# A minibinder against a rubrerythrin domain

The starting design, a 66-residue minibinder, lay against its target with helices 1 and 3. That target was a rubrerythrin diiron-binding domain-containing protein from an unclassified Chloroflexota bacterium.

Target: MNEGIDFALSVLRQAMGSELEGRALYLQAIERTEDELGQRMFRSLAQDEEEHLQILQVEYGAITGTGQWLDLEAAQKEELDPSLHLFPQEEEAIERLIPEDASDLDALEIAMDFERRGYRLYEKAATETSDPTAQAIFRFLVEEESRHFALLDNARDYLANQGIWYFDDLEKPFFEG

Starting design: SREFFEKYIEKLRKEYGDDPEFRRIVQAYFDEMAELGPDAPEKEVRKAQYKYNNLLFYRLMRLENQ

A model of the two together, with the target as the first chain:
């Protein structure tokens, strides 16, 4: 597996692009969701995407500045100048990801498809890197995408079968089955 | 470091150097580094590097998606 600087930067750019897309998708989901609980779920997911992007921005800076990955814990603690966040500029450039006439169920299905693609991206990245620090970063992101998919899948089931929104914002990744 | 980051910029120039917006961003970076001077605190150099990394990232994404 190639751990060159070119590999690291290419993977990080794909990851940052995916997180930007995810944030835009969840912000658009909020816009078209009338139910307050549904809005809170999508807002929570958008906030997670923002946190993931900040971690990746720190890693991108570390690679371009030193050629080295930064530990996940250190990247989570790094303070970026808020004016350097990508969100406001990139969000305005992204096309509509959820059709205007989409139902709530349509929006959930679109989001679940997005999370599945993110999972595959990060799983592949974790498998293709030999750097243990990079492996830990991408496995953390795999776990995050899995949690997002499970959250959306549960909300979809409640909405489809009972006609109500359900969102449990407990921090645990699992609910009792 | 400045040297490491600037090697990265030169590598990008080989591939993207014909793009006018890329050249504008790179010129702005070097203008800012000249204003800061060779003895600027590492914190200020890192801030500039993050700023120009983000600008380059956006431009490279658009060029790669065309």

The binder's Phe4, Phe5 and Tyr8, on helix 1, gathered around target Thr64. Helix 3 lay across the target's helices and reached its loop at Leu86. Structures and binding changes alike were computed, and none was measured in the lab. Each step modified the incumbent, the best design so far, and was compared with it.

## The middle and tail of helix 3

The first step put glutamine in place of the binder's Asn54, which hydrogen-bonded to the backbone of target Leu84. According to the prediction, the variant bound worse than the incumbent. It could not be placed reliably on the target; perhaps the extra methylene carried the amide past its partner.

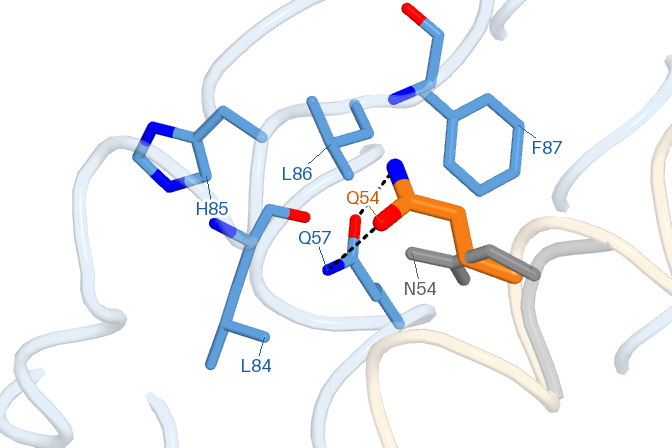
Glutamine in place of Asn54, with the old side chain gray, the new one orange and target residues, including Gln57 and Leu84, blue. Only one of the repeated predictions is pictured each time, with dashes for its possible hydrogen bonds; the description keeps to bonds found in a majority of the models.

The same glutamine was then paired with valine in place of Leu60, which grazed target Arg13. Modelled affinity was much lower, and the pose uncertain. Valine, which suits helices less well than leucine, may have added to the cost.

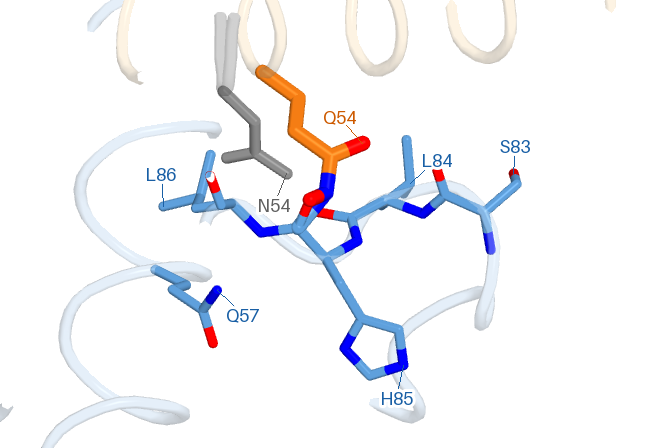
Glutamine in place of Asn54, near target Gln57, Leu84 and His85.

Next came arginine in place of Asn53, which rested on target Tyr60 and Thr64 and hydrogen-bonded to the latter. This was predicted to make a far poorer binder. No dependable pose emerged, suggesting that a long, charged side chain did not fit there.

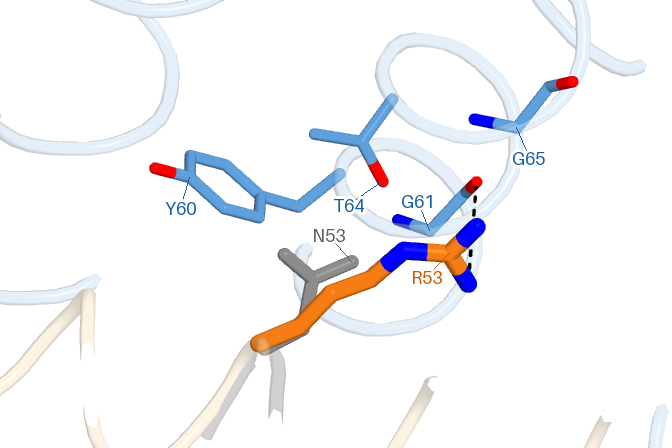
Arginine in place of Asn53, beside target Tyr60 and Thr64.

Arginine was also tried in place of Asn65, which had no lasting target contact. Following this substitution, the binder was expected to bind more tightly, and it became the incumbent. Arg65 brushed target residues Glu92 to Glu95, while Lys47 gained contact with target Asp81, and Tyr58 with target His85 and Glu92. A positive charge plausibly suited this acidic stretch.

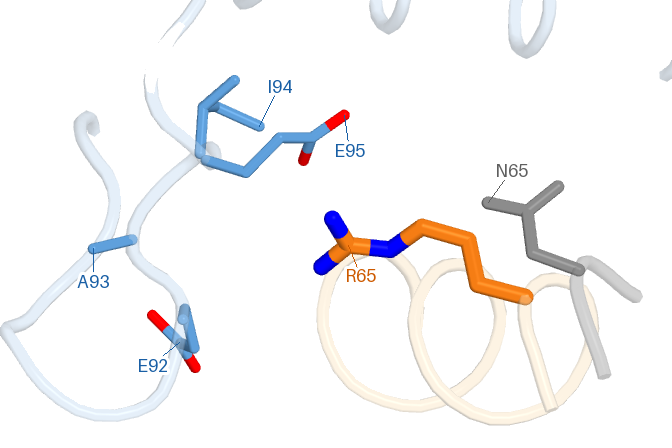
Arginine in place of Asn65, near target Glu92, Ala93, Ile94 and Glu95.

## The aromatic contacts and their neighbours

Glutamine in place of Asn54, which now also touched target His85, was combined with tyrosine in place of Phe57, which lay against target Arg13, Met16 and Leu20. The computed verdict was strongly detrimental, with no trustworthy pose. A hydroxyl may have been awkward in that largely greasy patch, but tyrosine was never tested alone.

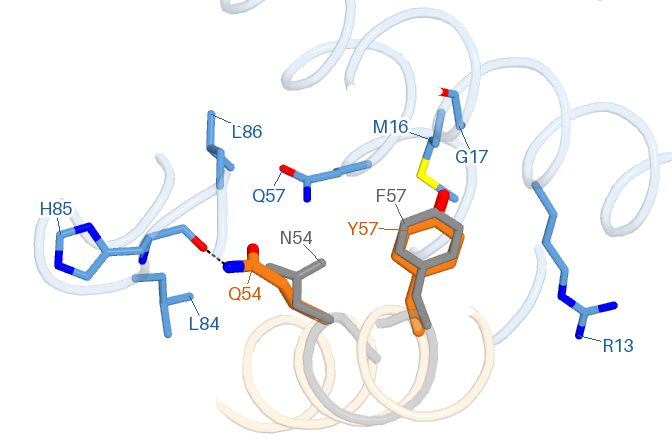
Tyrosine in place of Phe57 and glutamine in place of Asn54, with target Arg13, Met16 and Leu84.

Methionine then went in place of Tyr50, whose ring sat on target Val58, Gly61 and Leu80. So edited, the binder was predicted to bind less strongly. Methionine only skimmed that surface, and Asn54 and Tyr58 both lost target His85, with Tyr58 also leaving Glu92. A flexible chain probably covered the exposed glycine less well than a flat ring.

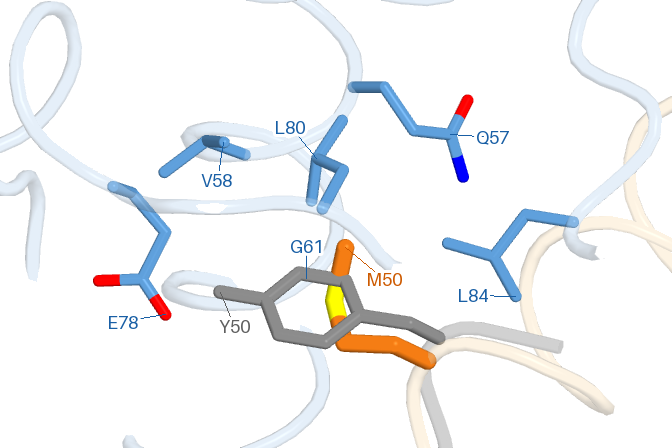
Methionine in place of Tyr50, over target Val58, Gly61 and Leu80.

The following step put tryptophan in place of the same Tyr50. According to the prediction, it bound far worse. Tryptophan kept the old contacts and added target Gln57 and Leu84, and Tyr58 found a hydrogen bond to Gln57. However, Asn54 lost its bond to the target backbone, and both it and Leu55 left target His85. The site seemed to need a ring of about tyrosine's size.

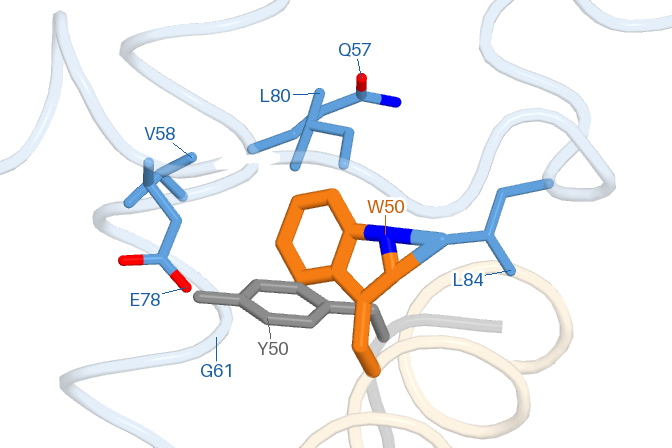
Tryptophan in place of Tyr50, among target Gln57, Val58, Gly61, Leu80 and Leu84.

Lysine in place of Tyr8 came with phenylalanine in place of Tyr58. Tyr8 touched target Leu9, Tyr60 and Thr64 and hydrogen-bonded to Tyr60; Tyr58 lay along the target loop, bonded to the backbone of Leu86. Predicted affinity fell sharply, and the pose was unresolved. Both phenolic hydroxyls and one ring had gone together, so the blame could not be divided.

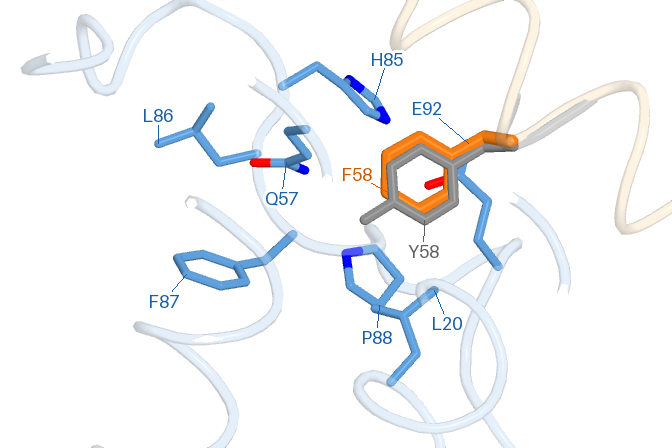
Phenylalanine in place of Tyr58, overlaid on the earlier design's pose, with target His85, Leu86, Phe87 and Pro88.

Phenylalanine was next put in place of Asn53, the hydrogen-bonding partner of target Thr64. It was predicted to leave a much poorer binder, again without a secure pose. Together with the arginine result, this suggested a tight site suited to a small polar residue.

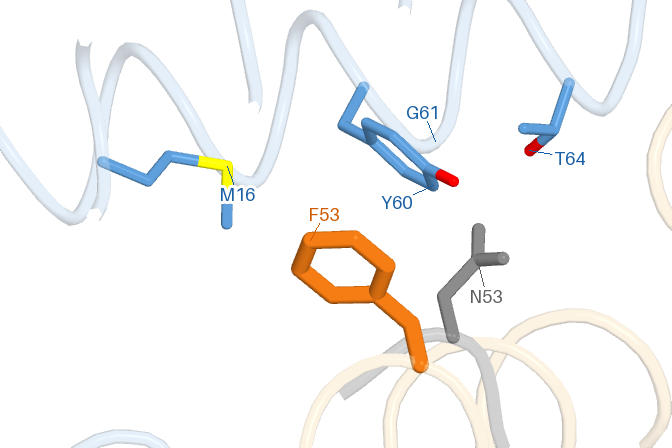
Phenylalanine in place of Asn53, beside target Tyr60, Gly61 and Thr64.

## The edges and centre of the interface

On helix 1, glutamates went in place of Lys7, which had no consistent contact, and Lys11, which formed a salt bridge with target Asp6. The design was then expected to bind far more tightly, and both substitutions were carried forward. The salt bridge was gone, but Glu11 leaned on target Met1 and Glu7 grazed it. Asn54 gained a hydrogen bond to target Gln57, and both it and Phe57 reached target Leu86, although a few contacts elsewhere lapsed. The acids may have favored the target's positive amino terminus, but neither could be credited alone.

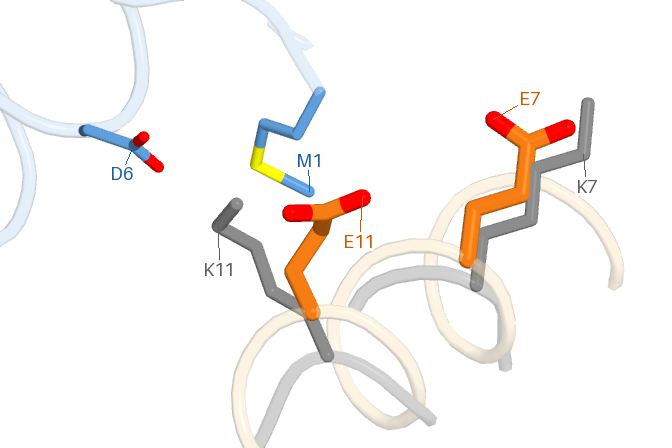
Glutamates in place of Lys7 and Lys11, with target Met1 and Asp6.

Asparagine was then tried in place of Arg46, which lay in light contact with target Gly61. The computed effect was inconsequential, and the incumbent stayed. Asparagine made no persistent contact, so the original touch had probably mattered little.

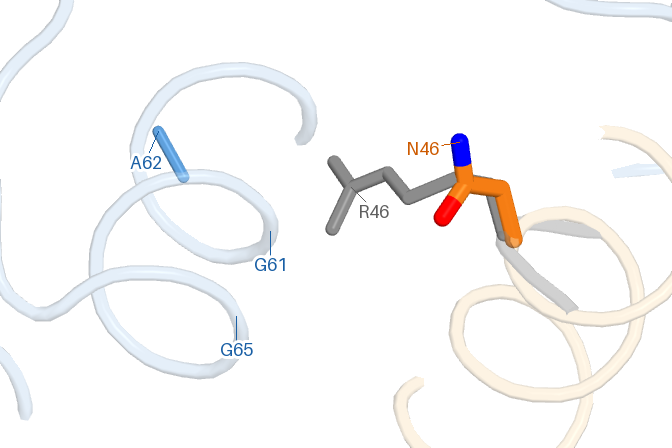
Asparagine in place of Arg46, near target Gly61, Ala62 and Gly65.

Histidine in place of Gln49 altered a residue that just reached target Gly65. This binder was predicted to bind much less strongly. Histidine had no regular partner, Asn54 and Phe57 lost target Leu86, and Leu60 lost target Arg13, while contacts formed with target His85 and Phe87. Helix 3 may have shifted, though the local contacts did not explain why.

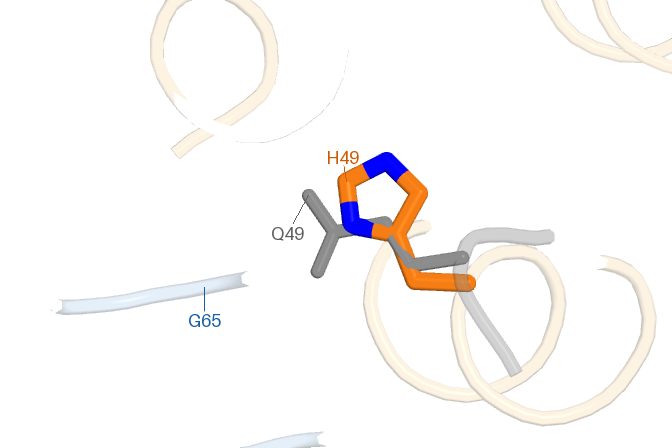
Histidine in place of Gln49, near target Gly65.

Leucines then went in place of Tyr8, which touched target Met1, Leu9, Tyr60 and Thr64, and Asn54, which bonded to target Gln57 and Leu84. According to the prediction, binding was far worse, and no convincing pose was found. Leucine's side chain cannot hydrogen-bond, which could have mattered at either position.

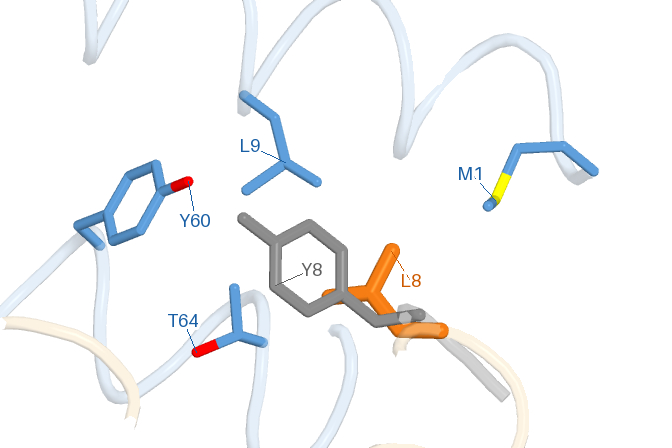
Leucine in place of Tyr8, with target Met1, Leu9, Tyr60 and Thr64.

## Along helix 3 and across to helix 1

Arginine was put in place of Lys47, which rested on target Leu84. Modelled affinity was much lower. Arginine kept that contact and added a salt bridge to target Asp81 and a hydrogen bond to target Ser83. Yet Asn54 lost its bond to target Gln57, and it and Phe57 left target Leu86. The peripheral bonds apparently came at the centre's expense.

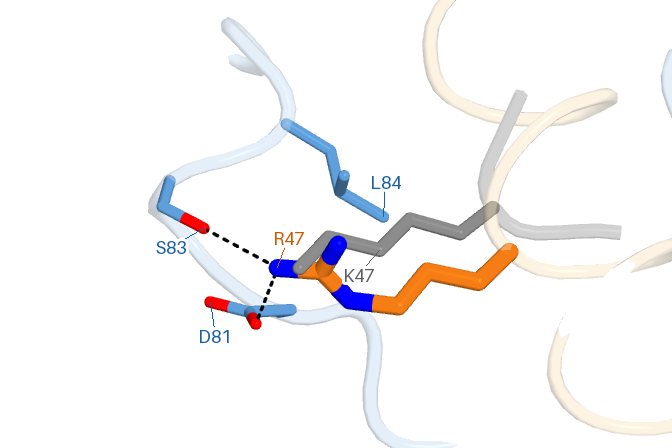
Arginine in place of Lys47, with target Asp81, Ser83 and Leu84.

Leucine in place of Asn54, with its bonds to target Gln57 and Leu84, was paired with phenylalanine in place of Leu60, which lay on target Arg13. The pair was predicted to give a far poorer binder, whose placement was uncertain. Losing the amide was a likely cause, though leucine was never tested by itself.

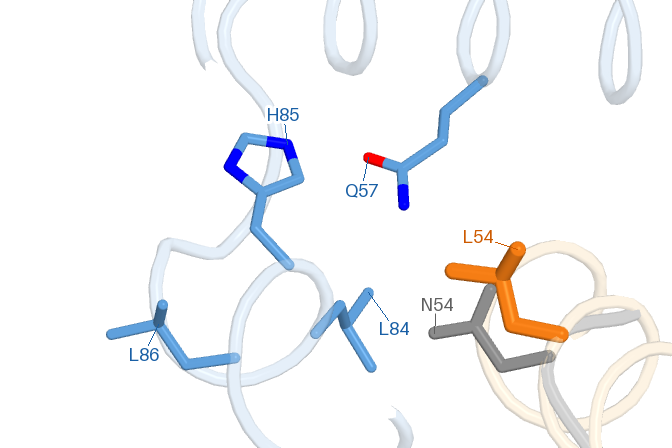
Leucine in place of Asn54, near target Gln57, Leu84 and Leu86.

Phenylalanines then went in place of Tyr52 and Leu56, neither of which touched the target consistently. Tighter binding was predicted, and this design became the incumbent. Phe52 still had no steady contact, while Phe56 brushed target Arg13 and Tyr60. Tyr8 gained a hydrogen bond to Arg13 but lost its packing on Tyr60, Phe4 reached target Met1, and Met61 took over target Leu20 from Phe57. The pair may have worked indirectly, by adjusting how the helices sat.

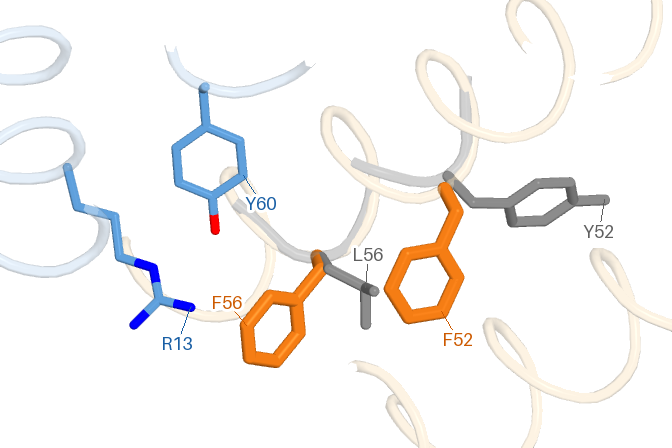
Phenylalanines in place of Tyr52 and Leu56, with target Arg13 and Tyr60.

Aspartate was tried in place of Glu11, which leaned on target Met1. Computed binding was essentially unchanged, and glutamate was retained. Aspartate kept the contact and hydrogen-bonded to the backbone of Met1, suggesting that either acid could serve.

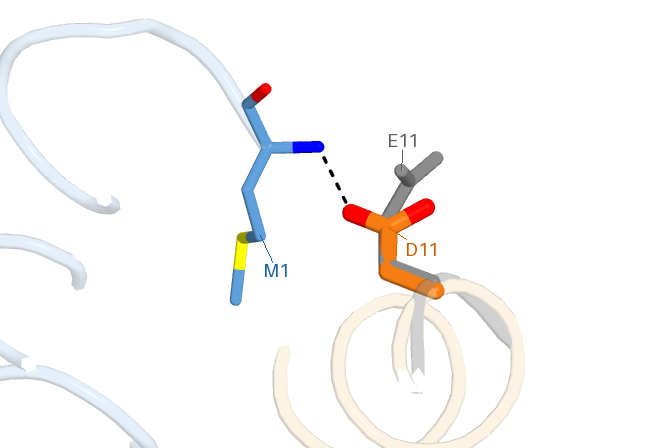
Aspartate in place of Glu11, beside target Met1.

## The whole interface

The best design carried Glu7, Glu11, Phe52, Phe56 and Arg65. It was predicted to bind far better than the starting design, with a confidently modelled interface.

Final design: SREFFEEYIEELRKEYGDDPEFRRIVQAYFDEMAELGPDAPEKEVRKAQYKFNNLFFYRLMRLERQ

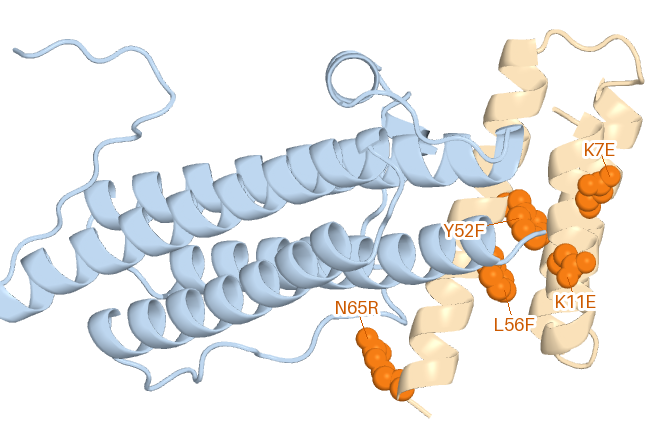
The final complex, with the target pale blue, the binder pale orange and side chains that differ from the start as orange spheres.

## What this target wanted

The predictions favored asparagines at binder position 53, bonded to target Thr64, and position 54, bonded to target Gln57 and the Leu84 backbone. Around them stood aromatic rings: Tyr50 over target Gly61, Phe57 against Met16, Tyr58 along the Leu86 loop, and Phe4, Phe5 and Tyr8 around Thr64. Of these rings, only Tyr50 was varied alone, and it outdid both replacements.

At the edges, the predictions favored acids at positions 7 and 11 near the target's amino terminus, arginine at 65 near its acidic stretch, and the phenylalanine pair at 52 and 56. Position 46 tolerated asparagine. They disfavored larger residues at 53 and 54, methionine or tryptophan at 50, histidine at 49 and arginine at 47. Extra contacts were no guarantee of better predicted binding when the bonds of Asn54 were disturbed.